Reading a Greasy Helix: Designing a Minibinder for a Mycena EthD-Domain Protein

A phenylalanine sits exposed on a helix of this target, its flat aromatic ring offered to whatever comes near. Leucines line the same helix on either side of it, and a loop beyond them adds more greasy side chains, along with backbone groups that can hydrogen bond. The target is an EthD domain-containing protein from the mushroom genus Mycena, and the binder is a small helical protein of 93 residues.

Target sequence: MSSSPPTRMIGVHKAPANLSREELEKKYRILANAFTSLPVVQKHGLTYEVCFANPTFDDQIRAINLAPSDATVIAIFETTSHEALMEILHLLFLERLLTNAELQIMTDPAFRKVMEGGDFLDRGIGGTFAVDVLSLILIDK
Starting binder sequence: SAFTARVMFIIGDVMLEMQEALAKYGDDKEKFMDALKKQHKVLLAGLSKEGFSKDVTKVAFRKMIRILLENHPDVPVKLSDEDIDEILRSGDN

Modelled complex:
């Protein structure tokens, strides 16, 4: 079966202002370990990287007419294919829905009537997106 | 989103039927398992229309069974992991 190319999901985030860099790194290490321990991620995942902003070079970046990003964290997850990423996303979505609280909502007649009238979930906020990778070869001197 | 709402209705409908099956067959393991096999196929069909794979749907249905039974610990019927595997295998046709 033909498969699509390796696919990356990239989250670009600003950290909460009340967290120190050390607290933020600790939280992301915990989340990364939990995420990469998931069986579906072990099956399909290639890499998971979390990048923290390093402002040390901001003046030099500005000096060559580039703008440093105000993002504080970039999380990069790479999978083997489009299909693999979709399976992971479907499982994560169902994991969010399949709790005692959410199942009670899904079976409550009053909420089912409201849900028929509108969309109250998933507002598509934040800076998470998927990309296909085009690798460029740089020729070293 | 409309996608989220459609999936919630599919899962909700199946969960309601599973609750009714437990109320009806809570002391008849064979009939309860037969009702769950029927609802597994309904979930497979519904989620397939939304693009979910069979494997993903089986993971979801196993979790729905666990939550249902955990919420009703005094009901006589108990399902082993092997019983649940049998239910999930019935959806392979």
């Amino acid at each position: 079966m033909s498969s699509s190319p390796p696919t990356r999901m990239i989250g670009v985030h600003k950290a909460p202002a009340n967290l120190s860099r050390e607290e933020l790194e600790k939280k992301y290490r915990i989340l990364a370990n939990a995420f990469t321990s998931l069986p579906v991620v072990q099956k399909h995942g290639l890499t998971y990287e979390v990048c923290f902003a390093n402002p040390t070079f901001d003046d030099q970046i500005r000096a060559i007419n580039l703008a440093p990003s105000d993002a504080t964290v970039i999380a990069i997850f790479e999978t083997t294919s489009h299909e693999a990423l979709m399976e992971i996303l479907h499982l994560l979505f169902l994991e969010r829905l399949l709790t005692n609280a959410e199942l009670q909502i899904m079976t409550d007649p009053a909420f089912r009537k409201v849900m028929e009238g509108g969309d109250f979930l998933d507002r598509g906020i934040g800076g998470t997106f998927a990309v296909d990778v085009l690798s460029l070869i740089l020729i070293d001197k | 989103s409309a996608f989220t709402a459609r999936v919630m209705f599919i899962i909700g409908d199946v969960m309601l039927e599973m609750q009714e099956a437990l109320a009806k067959y809570g002391d008849d393991k064979e009939k309860f398992m037969d009702a769950l096999k029927k609802q597994h196929k309904v979930l497979l069909a519904g989620l397939s229309k939304e693009g979910f794979s069979k494997d993903v749907t089986k993971v979801a249905f196993r979790k729905m069974i666990r939550i249902l039974l955990e919420n009703h610990p005094d009901v006589p019927v108990k399902l082993s992991d092997e019983d649940i595997d049998e239910i999930l295998r019935s959806g392979d046709n």

That ring belongs to the target's Phe93. In the starting model, the binder's Phe3, Thr4 and Val7 on helix 1 pack against it, and so does Phe52 from a loop. Helix 3 of the binder runs alongside, with Val56 and Val59 on the target's Leu91 and Lys63 paired with the target's Glu95.

Nothing here is measured: the structures are predicted by a model, and each effect comes from comparing how that model rates the interfaces. Whether any of these designs really binds is unknown. Each round applies its mutations to the current lead, and a variant takes over only if it is predicted to be better.

Q: Are methionine 8 to glutamate, isoleucine 67 to threonine and glutamate 70 to isoleucine, made together, likely to strengthen binding?
A: Yes, likely; the prediction improves plainly and this becomes the current lead. Met8 on helix 1 touched the target's Leu97 and Met106, and Glu8 keeps only Leu97. On helix 3, Ile67 leaves the target's Thr99, Asn100 and Leu103, while Thr67 and Ile70 both settle on its Ile105. Phe9 loses its contacts with the target's Arg112, Met115 and Glu116. The whole pose shifts, so the contacts can't say which mutation helps.

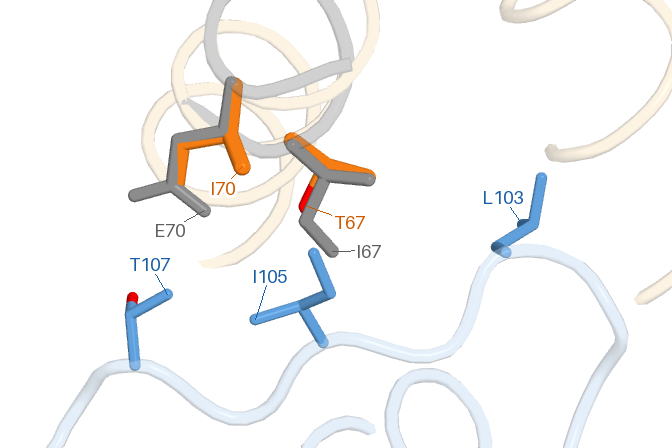
Isoleucine 67 to threonine and glutamate 70 to isoleucine, with the old binder laid onto the new pose, near target Leu103, Ile105 and Thr107; old side chains are gray, new ones orange and target residues blue. These views use one predicted model apiece and draw its polar contacts as dashes; only those that persist from model to model count as bonds in the text.

Q: Real talk, are glycine 12 to glutamine and phenylalanine 61 to methionine bad news for binding?
A: No, good news: predicted binding rises, and the pair is carried forward. Gly12, on helix 1, has no side chain to offer, whereas Gln12 packs on the target's Leu103, where Glu8 now lands too. Residue 61 on helix 3 touches nothing on the target before or after. The extra reach of glutamine is a plausible reason for the gain, though the change at 61 can't be ruled out.

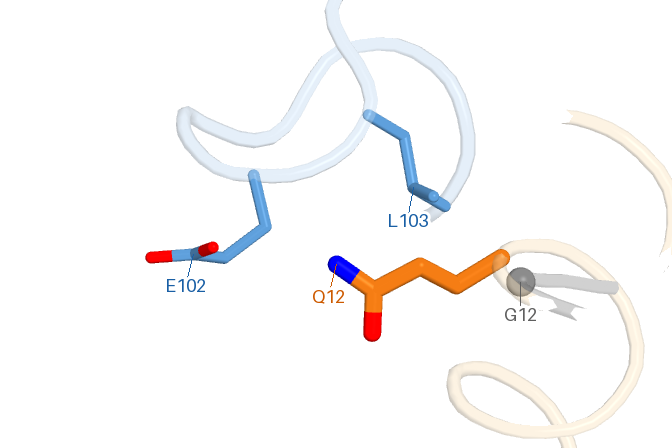
Glycine 12 to glutamine, beside target Glu102 and Leu103.

Q: Should I expect threonine 4 to proline plus glutamate 8 to alanine to boost binding?
A: No, expect a decline; the current lead stays. Pro4 still packs on the target's Phe93, as Thr4 did. Ala8 holds on to the target's Leu97 but loses Leu103, and it also removes a negative charge that sat near the target's Glu102. Alanine's short side chain may simply reach too little, although the proline could be contributing as well.

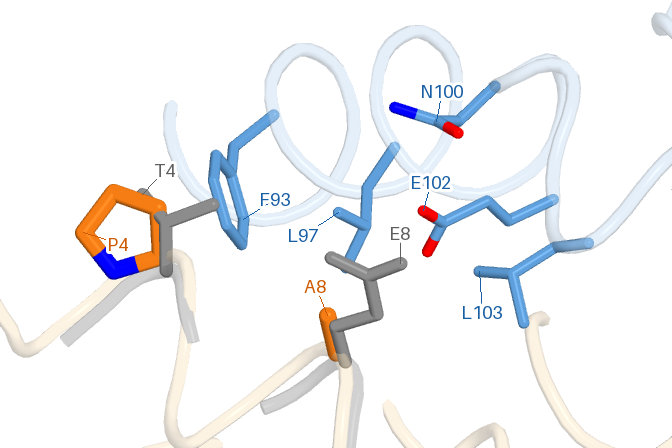
Glutamate 8 to alanine and threonine 4 to proline, with target Phe93, Leu97, Asn100, Glu102 and Leu103.

Q: Tag the variant with glutamine 12 to glycine, methionine 15 to arginine and threonine 67 to isoleucine: better, worse or tie?
A: Worse, by prediction, so it is dropped. Gly12 gives up the target's Leu103. Met15 had been packing on the target's Ile105, but Arg15 only grazes Leu98. Thr67's side chain hydrogen bonds to the backbone of the target's Met106, and Ile67 loses that bond. Lys63 and Met64 pick up Leu98 without rescuing the design. Isoleucine has no polar group to replace the lost bond, which may be part of the cost, but three changes share the blame.

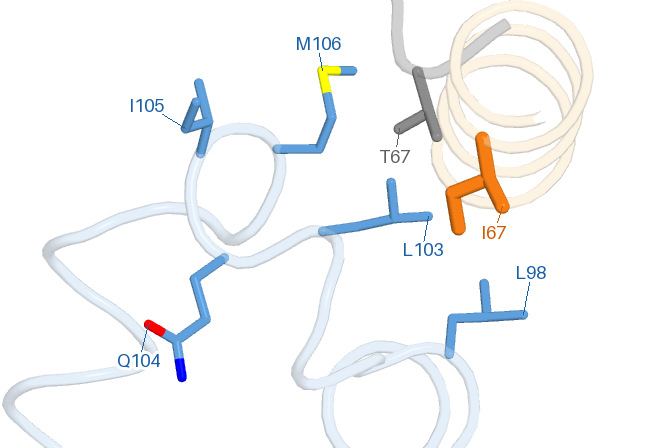
Threonine 67 to isoleucine, with target Leu98, Leu103, Gln104, Ile105 and Met106.

Q: Is lysine 63 to tyrosine likely to strengthen binding?
A: Yes, likely, and it becomes the current lead. Lys63 on helix 3 made a salt bridge with the target's Glu95. Tyr63 gives that up, packs on the target's Thr107 and Asp108, and hydrogen bonds through its side chain to the backbone of Asp108. Val56 also gains the target's Leu94. This mutation stands alone, so the gain is its own; a ring and a hydroxyl on one side chain probably suit this loop better than a single charge pair.

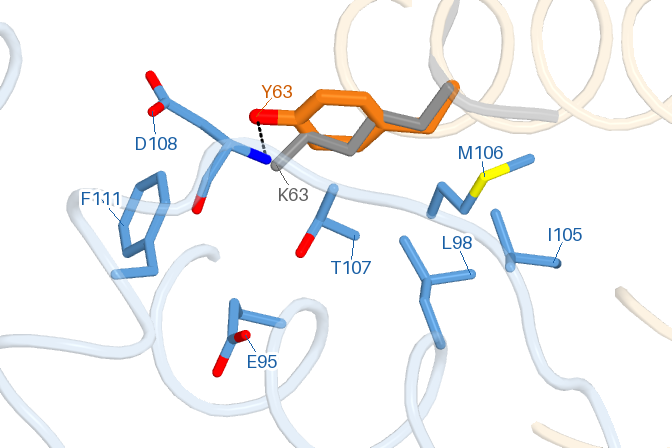
Lysine 63 to tyrosine, with target Glu95, Leu98, Ile105, Met106, Thr107, Asp108 and Phe111.

Q: Real talk, are glutamate 8 to isoleucine, methionine 15 to tyrosine and alanine 60 to methionine bad news for binding?
A: Yes, predicted binding suffers badly, and the lead is unchanged. Before, Glu8 packs on the target's Leu97 and Leu103, Met15 on its Ile105, and Ala60 lies just within reach of Leu94 and Leu98. Afterward the model can't place the binder reliably, so there are no trustworthy contacts to compare. The cause stays open, and so does the share of each mutation.

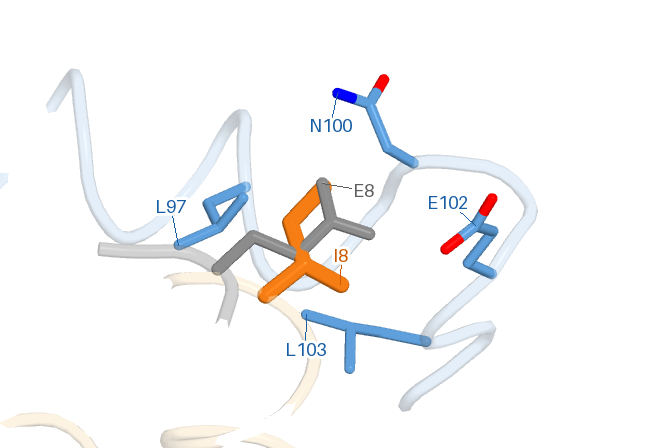
Glutamate 8 to isoleucine, with target Leu97, Asn100, Glu102 and Leu103.

Q: Should I expect glutamate 8 to methionine with tyrosine 63 to lysine to boost binding?
A: No, expect a decline, and the current lead holds. Met8 touches the target's Leu97, Asn100 and Leu103, one residue more than Glu8 did. Lys63 restores the salt bridge with the target's Glu95 and packs on Leu98, but the contacts with Thr107 and Asp108 vanish, and Thr67 loses Met106. Losing tyrosine's combined packing and hydrogen bond fits the drop, though the change at position 8 may share in it.

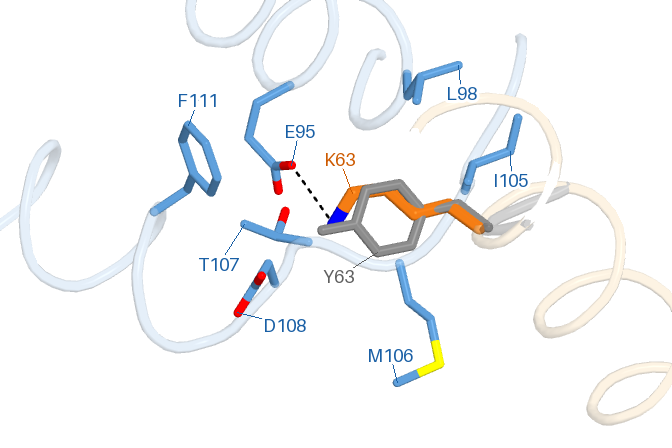
Tyrosine 63 to lysine, with target Glu95, Leu98, Ile105, Met106, Thr107, Asp108 and Phe111.

Q: Tag the serine 53 to threonine plus isoleucine 70 to valine variant: better, worse or tie?
A: Tie, as predicted, so the lead stays put. Ser53, in the loop before helix 3, hydrogen bonds to the target's Glu87, and Thr53 makes no steady contact. Val70 stays on the target's Met106, just as Ile70 was. Val56 drops Leu94, while Asp55 no longer sits near the like charge of Glu87. Valine is only slightly smaller than isoleucine, which may be why position 70 takes the swap quietly.

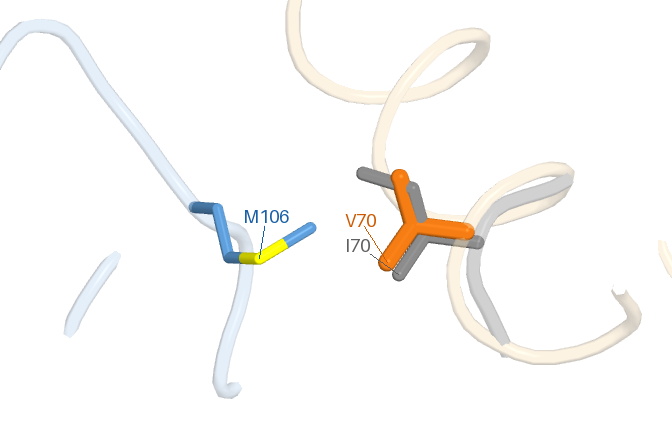
Isoleucine 70 to valine, beside target Met106.

Q: Is glutamate 8 to threonine likely to strengthen binding?
A: No, it is probably neutral, and the lead is kept. Thr8 still packs on the target's Leu103 but lets go of Leu97. It also takes a negative charge away from the target's Glu102. Less packing and less repulsion could roughly cancel.

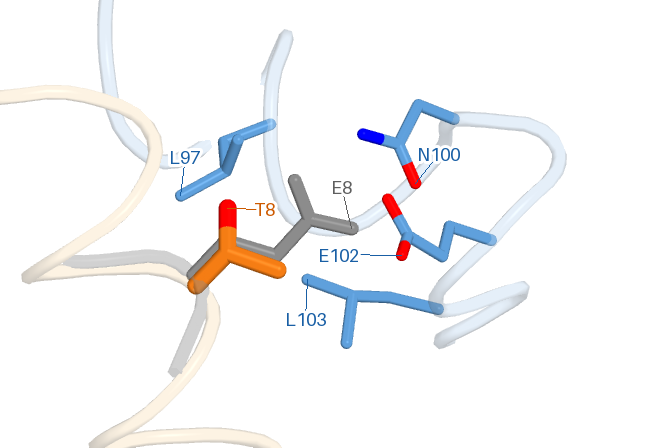
Glutamate 8 to threonine, with target Leu97, Asn100, Glu102 and Leu103.

Q: Real talk, are phenylalanine 3 to serine, threonine 4 to glutamate and threonine 67 to methionine bad news for binding?
A: Yes, predicted binding falls sharply, and the lead survives. Ser3 no longer touches the target's Phe93, and Val7 loses that ring too. Glu4 gains a salt bridge with the target's Arg96, and Asp55 gains one with Lys43. Met67 keeps Ile105 but loses Met106, hydrogen bond included. Small, polar serine can't replace an aromatic ring against Phe93, a likely part of the damage, though not one this bundle isolates.

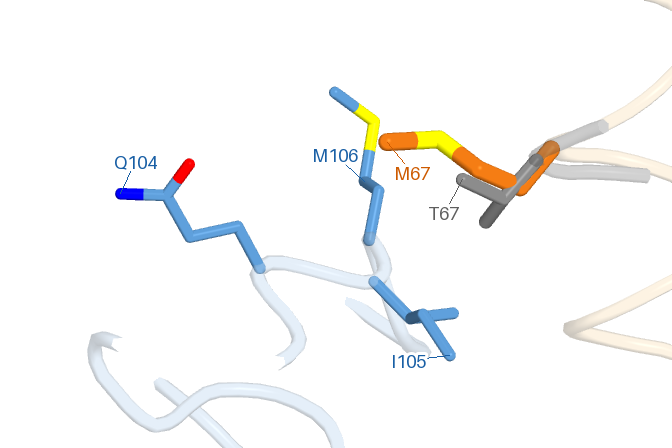
Threonine 67 to methionine, with target Gln104, Ile105 and Met106.

Q: Should I expect phenylalanine 3 to isoleucine, phenylalanine 52 to tryptophan and methionine 64 to isoleucine to boost binding?
A: No, expect a steep decline; the current lead remains. Ile3 loses the target's Phe93. Trp52 keeps all of Phe52's partners, His90, Phe93 and Leu94, while Ile64 only skims Ile105, where Met64 packed. Ile11 also loses Leu103. Isoleucine is greasy but not aromatic, so the missing ring at position 3 is a reasonable suspect, not a proven one.

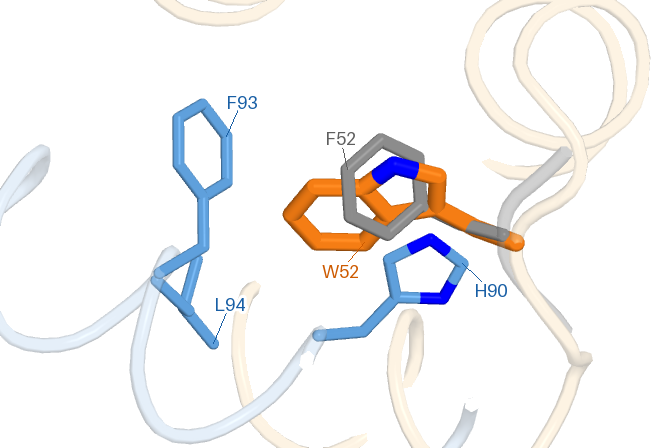
Phenylalanine 52 to tryptophan, with target His90, Phe93 and Leu94.

Q: Tag the valine 7 to methionine plus alanine 60 to proline variant: better, worse or tie?
A: Worse, by prediction, and it is set aside. Val7 packs on the target's Phe93 and Leu97, and Met7 keeps only Phe93. Pro60 packs on Leu94 and Leu98, more firmly than Ala60. Glu8 swaps Leu103 for a hydrogen bond with Asn100, and Thr4 loses Phe93. Proline tends to disrupt helices, and position 60 lies in helix 3, so strain there may outweigh the added contact.

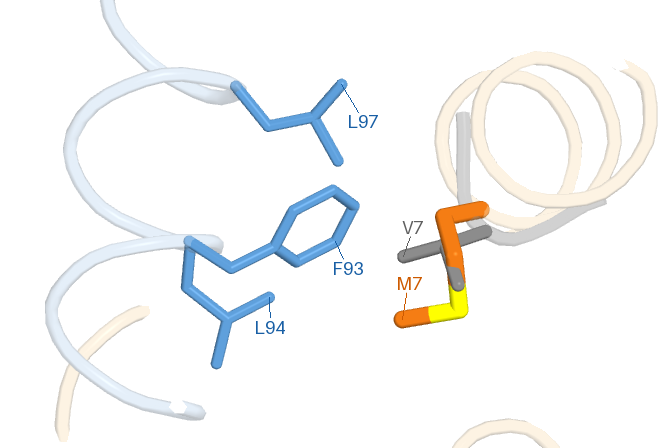
Valine 7 to methionine, with target Phe93, Leu94 and Leu97.

Q: Are phenylalanine 52 to tyrosine and isoleucine 70 to alanine likely to strengthen binding?
A: No, together they probably weaken it, so the lead stands. Tyr52 keeps the target's His90 and Leu94 but loses Phe93. Ala70 has only a faint touch on Met106, where Ile70 packed. Both changes trim greasy contact, which fits the decline without dividing it between them.

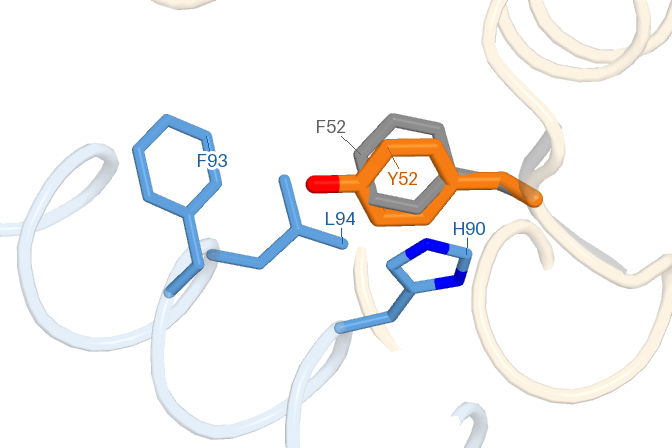
Phenylalanine 52 to tyrosine, with target His90, Phe93 and Leu94.

Q: Real talk, are valine 7 to glutamate and serine 53 to asparagine bad news for binding?
A: Yes, predicted binding suffers heavily, and the lead is untouched. Val7 lies against the target's Phe93 and Leu97, and Ser53 hydrogen bonds to its Glu87. With both changed, the model finds no dependable placement, so the new contacts can't be read. A charge pointed at a greasy patch is a plausible culprit.

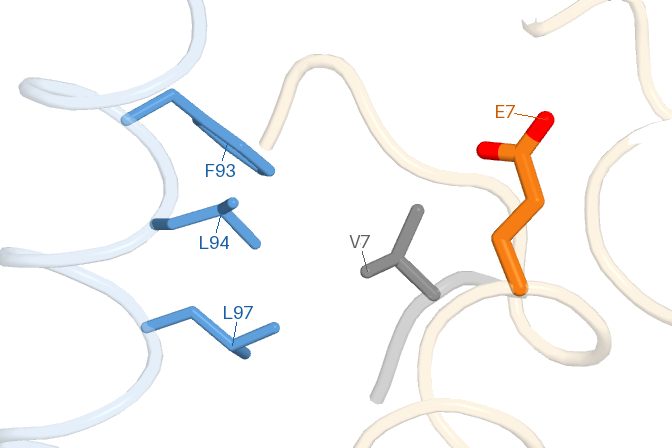
Valine 7 to glutamate, with target Phe93, Leu94 and Leu97.

Q: Should I expect isoleucine 70 to glutamate to boost binding?
A: No, expect no change, and the lead stays. This returns position 70 to its starting residue. Ile70 packs on the target's Met106, and Glu70 scarcely meets it. The tie suggests that this contact, near the edge of the modelled interface, contributes little.

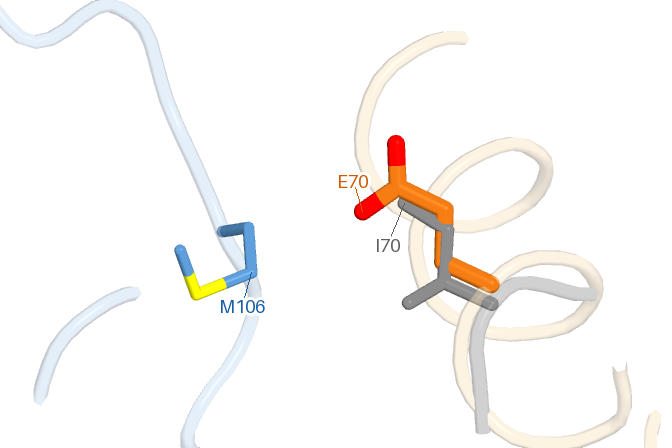
Isoleucine 70 to glutamate, beside target Met106.

Q: Tag the valine 56 to isoleucine plus alanine 60 to glutamine variant: better, worse or tie?
A: Worse, and by a wide predicted margin; the lead is kept. Val56 packs on the target's Glu87, His90, Leu91 and Leu94, while Ile56 holds only Glu87 and Leu91. Gln60 gains Leu98 and Asp55 a salt bridge with Lys43, yet Met15 loses Ile105 and Thr67 loses Met106. Bulkier side chains at both positions may push helix 3 out of its fit.

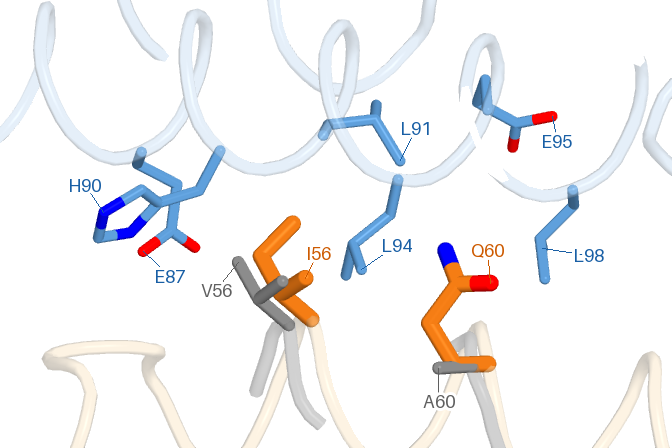
Valine 56 to isoleucine and alanine 60 to glutamine, with target Glu87, His90, Leu91, Leu94, Glu95 and Leu98.

The overall best is therefore the lead set by lysine 63 to tyrosine, and it is predicted to be far better than the start. It carries Glu8, Gln12, Met61, Tyr63, Thr67 and Ile70.

Final binder sequence: SAFTARVEFIIQDVMLEMQEALAKYGDDKEKFMDALKKQHKVLLAGLSKEGFSKDVTKVAMRYMIRTLLINHPDVPVKLSDEDIDEILRSGDN

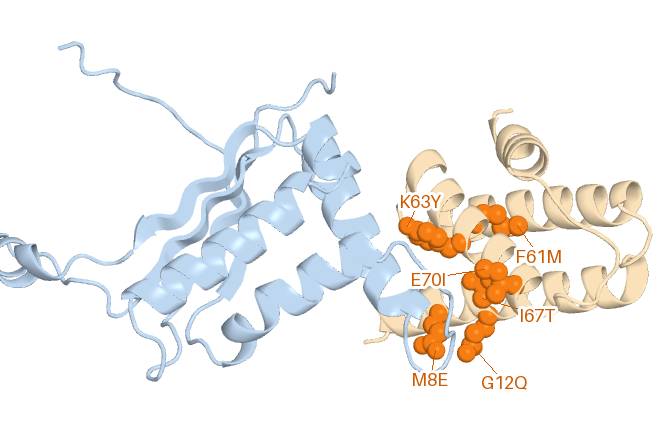
The whole final complex, target in pale blue and binder in pale orange, with the side chains that differ from the start shown as orange spheres.

So what does this target want? Around its Phe93, the predictions favor greasy side chains of the right size: phenylalanine at 3 and 52, valine at 7. Every variant that replaced one of them fell, though always alongside other mutations. Along helix 3, they favor compact residues, valine at 56 and alanine at 60, with the same caveat.

At the loop, the clearest lesson is tyrosine at 63, which improved the design on its own by pairing ring contact with a hydrogen bond to the backbone of Asp108. Threonine at 67 plays a similar role at Met106, and both replacements tried on the lead came in losing bundles. Glutamine at 12 and methionine at 15 look worth keeping, on bundled evidence.

Other positions are more forgiving. Position 70 accepts valine or glutamate, and position 8 accepts threonine, with no predicted change. The predictions favor avoiding a charge at 7 and proline at 60, and not counting on new salt bridges to make up for lost packing: those gained with Lys43, Glu95 or Arg96 never came with a better design.